Side-chain replacements in a nanobody against a Eubacteriales DUF protein

The surface this nanobody covers combines helices bearing leucine, lysine and glutamine side chains, a stretch of strand with exposed backbone, and loops that include a proline and several acidic residues. It belongs to a Eubacteriales domain of unknown function (DUF), named from an E. rectale gene description.

Target sequence: MYTEAYKKLERSLTDNITEAQAKLGYSKNTMQFCYPLRTLNHFFNSEWEADEMNKALQEFIDFVAPRFGETRIEYKEHRFCFYLSEAAPTYVHEHKEKNEFIFELIQLLLKPDTSLETVTSFFKEWDKNCVIKEVNNDEFDILITFTDRDDPYYYCFKDEELQIVYHRFLPEDYEDFGF

Starting nanobody: EVQLVESGGGLVQPGGSLRLSCAASGFTLNSDSVIHWVRRAPGKGEELVARLYLESGATYYADSVKGRFTISADISKNTAYLQMNSLRVEDTAVYYCARNHVYWDGDYLIVGRAHWGQGTLVTVSS

Predicted starting complex, target first:
Amino acid sequence: MYTEAYKKLERSLTDNITEAQAKLGYSKNTMQFCYPLRTLNHFFNSEWEADEMNKALQEFIDFVAPRFGETRIEYKEHRFCFYLSEAAPTYVHEHKEKNEFIFELIQLLLKPDTSLETVTSFFKEWDKNCVIKEVNNDEFDILITFTDRDDPYYYCFKDEELQIVYHRFLPEDYEDFGF
Amino acid sequence: EVQLVESGGGLVQPGGSLRLSCAASGFTLNSDSVIHWVRRAPGKGEELVARLYLESGATYYADSVKGRFTISADISKNTAYLQMNSLRVEDTAVYYCARNHVYWDGDYLIVGRAHWGQGTLVTVSS
């Protein structure tokens, strides 16, 4: 019934797995990711309470099982935590060409001499029409979005004297934080 | 003060071996460290040779050195290494080690600015 929401959630989990693998290197370990109830309601375009959301997520688990294997879900402190078996990171690693951009972005960030200029040039290589926006807040310096690429995220960066700060937001979550 | 000091470079014949060391001071090599070996050949740009993710133990190698070079670290000595075997003339370069402090702060990825060593020259010639 909620196949489009399931696909969006699977993509979100896949992208989170890819990011973790890019930062940590690949390993055959279980993983966990937690989502606020309100974030999941954005995926389902709903205003469900935890009990209703849990029912939908049990169906989601069956939907992803061919790729992720067994998944356990726990609701705690207004967040649903997905406990992924080794099958999920294995599947994502074996199909990394599907998530090449996020992996390559993290590889770029890990290079010893990366700057925001390097980062923005990298985004333009993937989408010459990407939008780079200077943001008026203390959290980030720039927000980058794709135009021609089917990629829903807001990619946010802050360039500090001793570090670069990065976070990838779903647009709805970005708006909810009130930036 | 954070320092990385390379050693172990020198002149070697093709087919020979060298072990480069990268001694860290002013910080401890720990799970938040990502270690890189980068080389610069005469007249060439920089090439990432090897990377070690201390948290997972995972490694990356450039295709040009895969199977011949091994990156490692000894935490008790606060030192990273590059074992170079079956050396070729094209491996001639200045070799640099570098380290980022990389971690998650909540959901945010924090990538510290790299600290570089001074480099050590490796010359492979007959």

The structures and outcomes here are all predictions, with no experimental measurements behind them. Residues are numbered sequentially along each chain, not by an antibody scheme.

At the start, the binder's CDR2 lies against target Lys23, Leu24 and Gly25 and reaches Gln107 and Leu110. CDR3 runs along the target segment from Asp159 to Phe169, while binder Ala114 and Trp116 rest on target Pro112. Each step is made on the running best, initially this starting design, and compared with it.

1. N100Y, in CDR3, has a strongly negative predicted effect. Binder Asn100 only grazes target Leu110, yet with tyrosine in its place the nanobody cannot be positioned reliably. There may be too little room for an aromatic ring, although no dependable new contacts are available to confirm that.

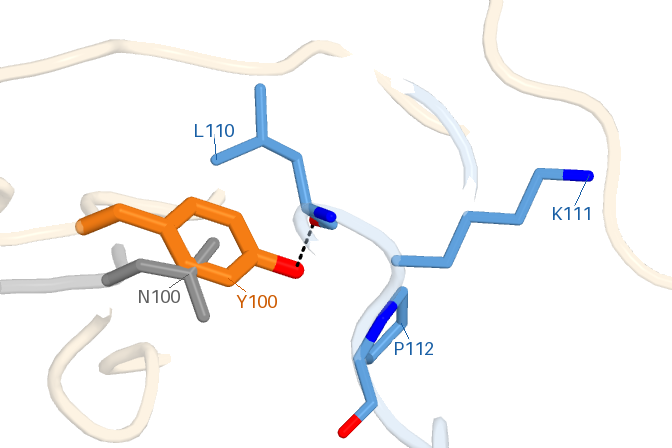
N100Y beside target Leu110, Lys111 and Pro112, with the old side chain in gray, the new one in orange and target residues in blue. Only one of the repeated predictions is pictured each time, with dashes for its possible hydrogen bonds; the text follows the consensus of the predictions, so the two can differ.

2. Y103R, also in CDR3, leaves predicted binding essentially unchanged. The tyrosine makes marginal contact with target Gln163, and the arginine hydrogen-bonds to it. Elsewhere, binder Arg51 gains a bond to the backbone of target Gln107, and binder Tyr53 loses contact with target Gly25. New hydrogen bonds need not help, since polar groups give up water to form them. The starting design remains the running best.

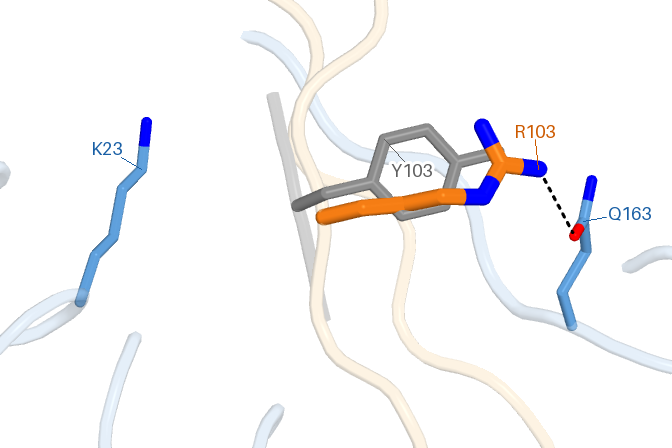
Y103R with target Lys23 and Gln163.

3. With R113L in CDR3, computed binding goes down sharply. Binder Arg113 forms a salt bridge with target Asp159, hydrogen-bonds to the backbone of Thr114 and Glu160, and lies against Leu162 and Gln163. Its own backbone also pairs with that of target Leu162. Leucine has neither the charge nor the side-chain hydrogen-bond donors, which probably explains why the variant has no trustworthy pose.

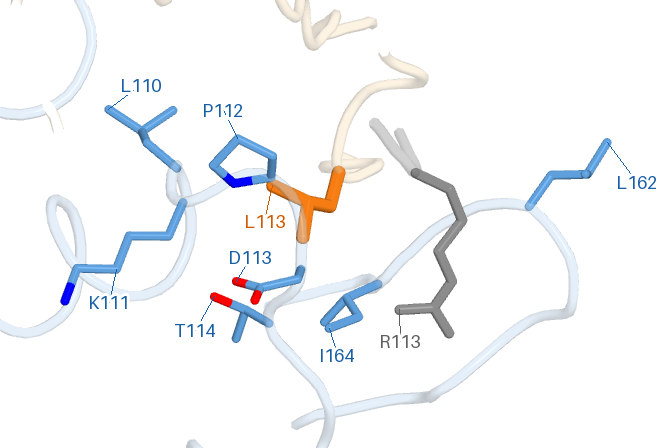
R113L laid onto the earlier pose, near target Pro112, Thr114, Leu162 and Ile164.

4. L109G reduces predicted binding. Binder Leu109, in CDR3, rests against target Lys23, and the glycine variant's placement is uncertain. Glycine removes the nonpolar side chain and makes the loop more flexible, and either could contribute. Leucine stays.

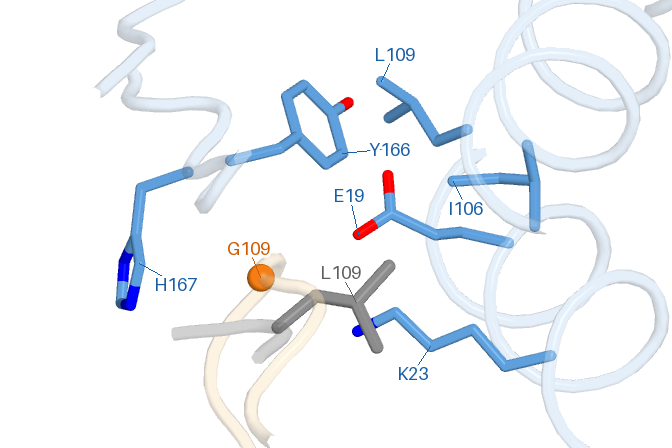
Binder L109G among target Lys23, Ile106, Leu109 and Tyr166.

5. The modelled interface improves with Y108E. Binder Tyr108, in CDR3, sits against target Phe140, His167 and Phe169. Glutamate gives up the phenylalanine contacts but stays against His167 and adds a hydrogen bond to it. In this pose, a well-placed polar partner seems to be worth more than the broader aromatic contact. The Glu108 variant becomes the running best.

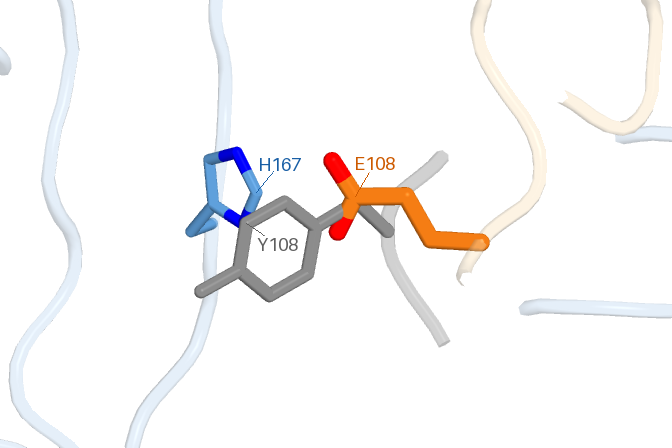
Y108E at target His167, with the old binder laid onto the new pose.

6. S56Q + R113M brings a large predicted loss. Binder Ser56, in CDR2, hydrogen-bonds to the backbone of target Leu24 and touches Gly25, while binder Arg113 now also reaches the backbone of target Glu161. The variant has no reliable binding geometry. Methionine is long but cannot replace arginine's polar bonds, and glutamine may be too long for the serine's spot. Their separate effects cannot be told apart, and neither is kept.

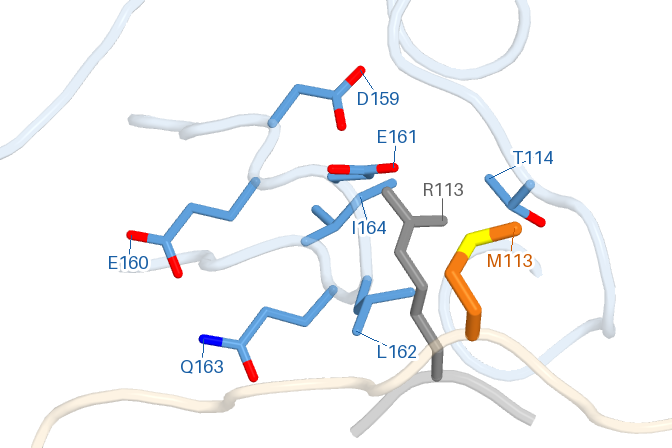
R113M with target Thr114, Asp159, Glu160, Glu161 and Leu162.

7. After V102D, predicted binding is greatly reduced. Binder Val102, in CDR3, leans on target Lys23, and the aspartate variant cannot be placed with confidence. An acid beside a lysine may look attractive, but much of lysine's side chain is hydrocarbon. Valine plausibly covers that part, where a carboxylate would lose water without necessarily reaching the positive tip.

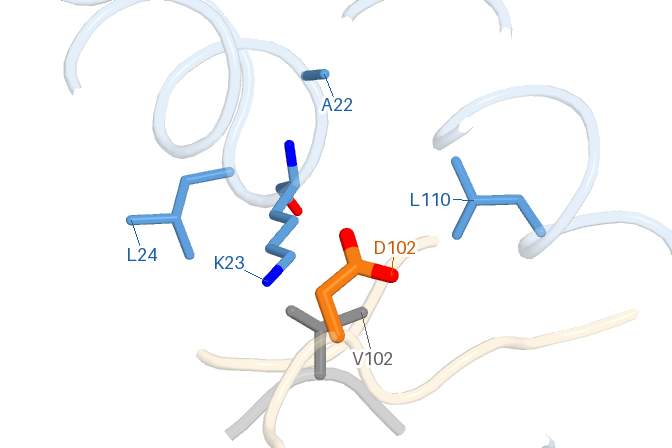
V102D laid onto the earlier pose, beside target Ala22, Lys23, Leu24 and Leu110.

8. R113L, this time on the Glu108 background, again makes the modelled interface deteriorate badly. Leucine cannot supply the salt bridge to target Asp159 or the side-chain bonds to the backbone of Thr114, Glu160 and Glu161, and no dependable pose results. The gain at binder position 108 evidently does not make the arginine dispensable.

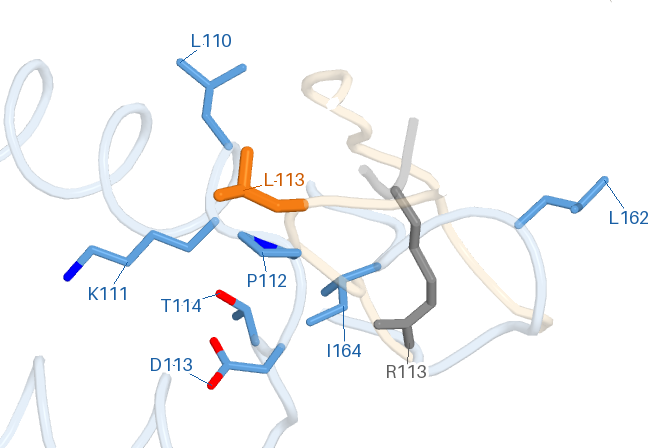
R113L overlaid on the earlier pose, with target Pro112, Asp113, Thr114 and Leu162.

9. For E108L, the predicted effect is negative. Leucine contacts target Phe140, Val165 and His167 but lacks glutamate's hydrogen bond to the histidine. Binder Tyr53, Asp107 and Leu109 gain hydrogen bonds involving backbone atoms, to target Ala22, His167 and Tyr166 respectively. Meanwhile binder Glu55 leaves target Leu24, and binder Asn100 loses its packing and hydrogen bond with target Leu110. Nonpolar contact alone may be insufficient at position 108, though these scattered changes blur the cause. Glu108 stays.

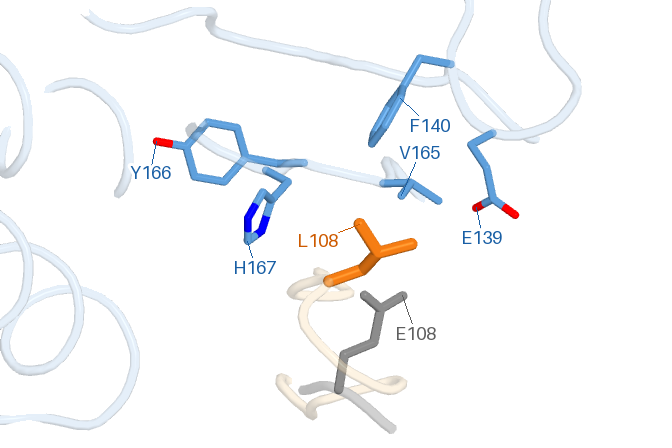
E108L near target Phe140, Val165 and His167, with the old binder laid onto the new pose.

10. A58W + A114W sends computed binding far down. Binder Ala58, in CDR2, lies against target Gly25, and binder Ala114, in CDR3, against target Pro112. With both tryptophans present, no credible pose emerges. Alanines let surfaces approach closely, so crowding is a likely reason, but it could arise at either site or both.

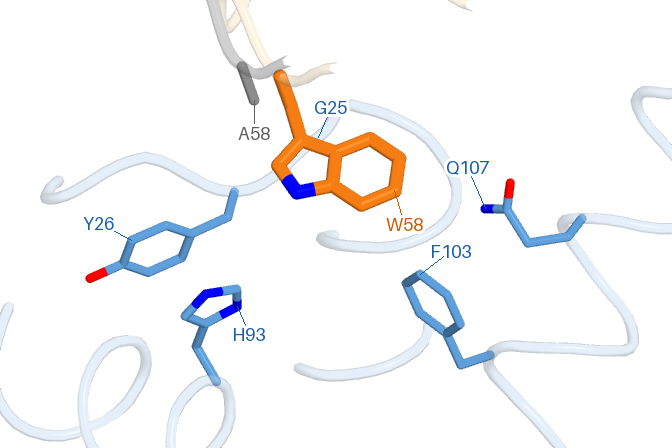
A58W with target Gly25, Tyr26, His93, Phe103 and Gln107.

11. Y53I + N100Q gives a predicted gain, and the pose shifts. In CDR2, Tyr53 covers target Lys23, Leu24 and Gly25, whereas isoleucine only brushes Lys23 and Leu110. In CDR3, Asn100 bonds to the backbone of target Leu110, whereas the longer glutamine bonds to that of Lys111. Binder His36 gains a hydrogen bond to the backbone of target Leu110 and contact with Pro112, and binder Ser56 settles against target Leu24. In exchange, binder Ala58 leaves target Gly25, binder Val102 leaves target Lys23, and binder Glu108 loses its bond to target His167. The benefit may come from the overall reseating, and neither replacement can be credited alone. Both enter the running best.

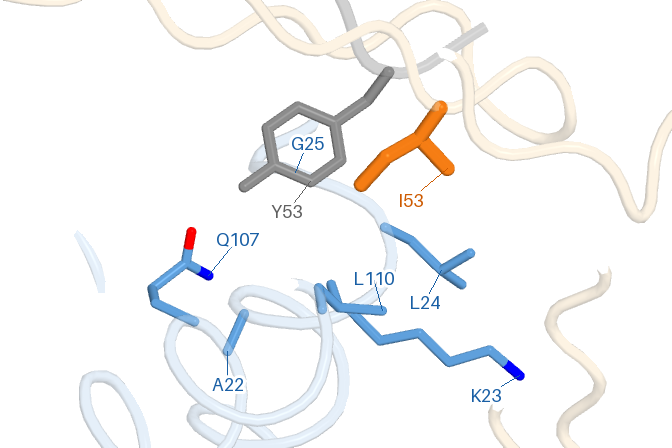
Y53I among target Lys23, Leu24, Gly25 and Leu110.

12. The predicted effect of R113P is severely negative. In the shifted pose, binder Arg113 retains its salt bridge to target Asp159 and its bonds to the surrounding backbone, while the proline variant has no reliable placement. Proline lacks both the charged group and a backbone NH, so it may also disturb the main-chain pairing with target Leu162.

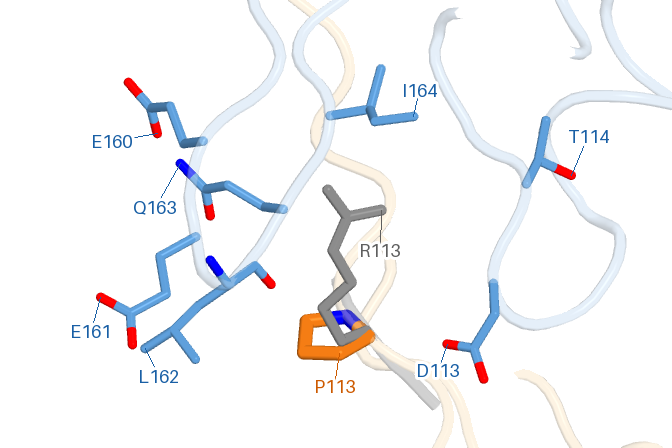
R113P laid onto the earlier pose, near target Thr114, Glu160, Glu161 and Leu162.

13. With R51W in CDR2, the modelled interface deteriorates. Binder Arg51 hydrogen-bonds to target Gln107 and lies against Leu110, but tryptophan makes only glancing contact with Gln107. Binder Trp104 also trades target Leu24 for Glu19, and binder Leu109 loses contact with the target's own Leu109. A flexible polar side chain appears to suit this helix better than a rigid ring, and Arg51 is retained.

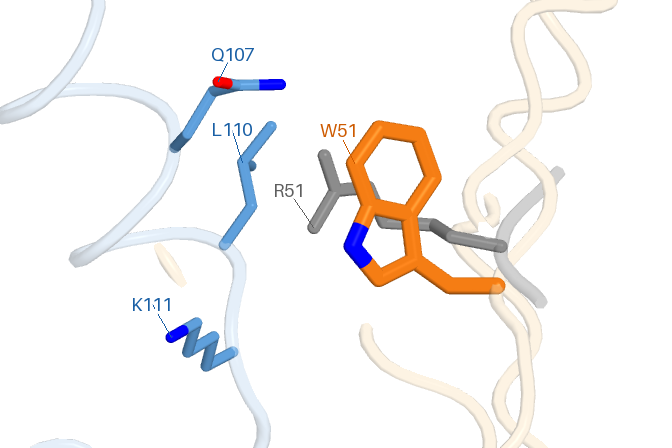
R51W with target Gln107, Leu110 and Lys111.

14. L109I produces a large predicted loss. Like leucine, isoleucine touches target Lys23 and Tyr166 and pairs its backbone with that of Tyr166. It loses the contact with target Leu109, and binder Trp104 comes off target Leu24. Branching next to the backbone may fit poorly here, but these modest contact changes do not explain the size of the loss.

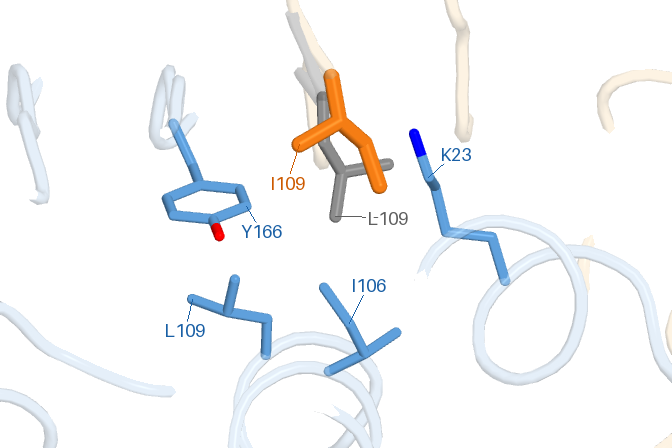
Binder L109I beside target Lys23, Ile106, Leu109 and Tyr166.

15. Predicted binding is much reduced by I53S + R113Y. Binder Ile53 has only faint contact with target Lys23 and Leu110, while binder Arg113 holds its network around target Asp159. The variant cannot be positioned dependably. The earlier single replacements make the missing arginine the likelier cause, although the serine is not tested alone.

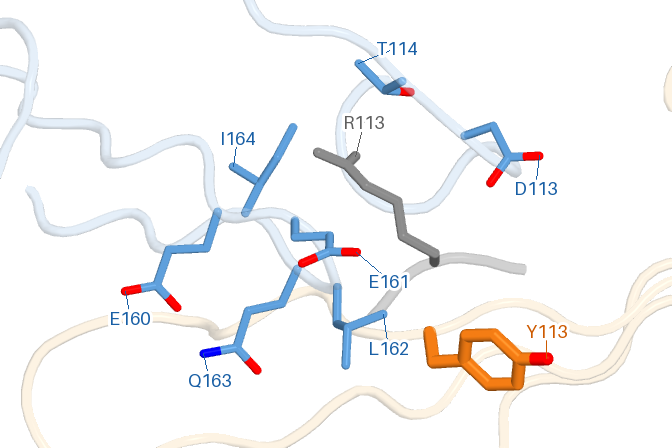
R113Y laid onto the earlier pose, with target Thr114, Glu160, Glu161 and Leu162.

16. With E108Y, computed binding goes up. In the running best, binder Glu108 touches target Val165 and His167 without a hydrogen bond, and sits near the like charge of target Glu139. Tyrosine keeps that packing, adds target Phe140 and hydrogen-bonds to Glu139. Binder Glu55 gains a salt bridge to target Lys23, binder Trp104 moves from target Lys23 and Leu24 to Glu19, and the Leu109 residues of the two chains separate. This reverses the order seen in step 5, probably because the shifted pose changes which side chain can find a polar partner. Tyr108 is carried forward.

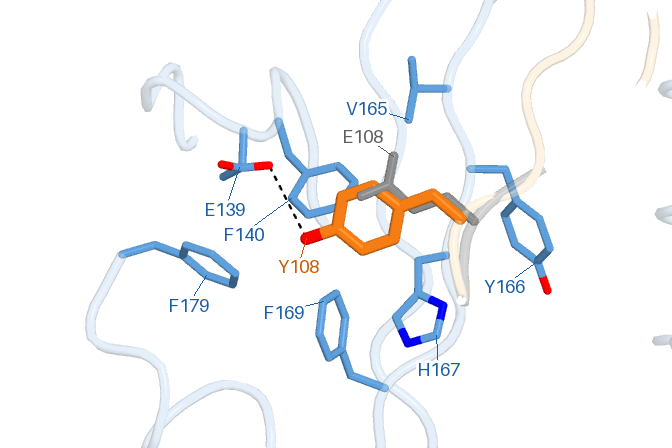
E108Y among target Glu139, Phe140, Val165 and His167.

The design from step 16 ranks highest overall, with predicted binding greatly improved over the start. Since position 108 is tyrosine again, it differs from the start only by Y53I + N100Q.

Final nanobody: EVQLVESGGGLVQPGGSLRLSCAASGFTLNSDSVIHWVRRAPGKGEELVARLILESGATYYADSVKGRFTISADISKNTAYLQMNSLRVEDTAVYYCARQHVYWDGDYLIVGRAHWGQGTLVTVSS

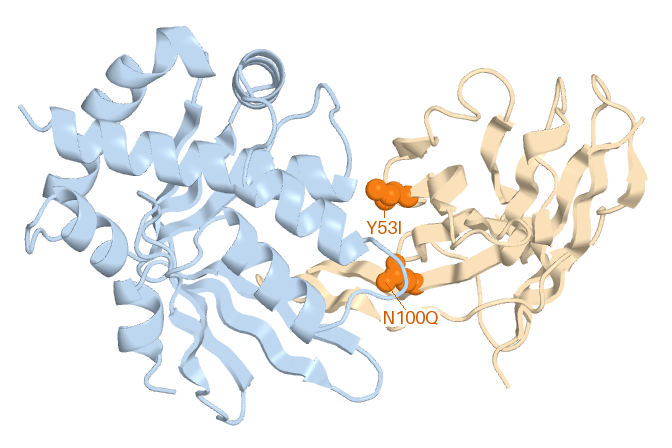
The final complex, with the target in pale blue, the binder in pale orange and the Y53I and N100Q side chains as orange spheres.

Against this target, the predictions favor a CDR3 that pairs with the exposed backbone, with binder Leu109, Val111 and Arg113 bonding to target Tyr166, Ile164 and Leu162 respectively. Arginine at binder position 113 is the clearest preference: it pairs with target Asp159 and bonds to nearby backbone, and every variant lacking it shows a large predicted loss. Binder position 109 favors leucine over glycine or isoleucine. At position 108, the preferred side chain in each comparison both packs and hydrogen-bonds, which in the final pose means tyrosine.

Toward the target's helices and adjoining loops, the predictions favor binder Arg51 for its bond to target Gln107, a nonpolar Val102 against target Lys23, and Ile53 together with Gln100. They disfavor tyrosine at binder position 100, tryptophan at 51, aspartate at 102, and tryptophans replacing the alanines at 58 and 114 together. They also argue against an acid at 108 when the pose leaves it near target Glu139 without a hydrogen-bond partner.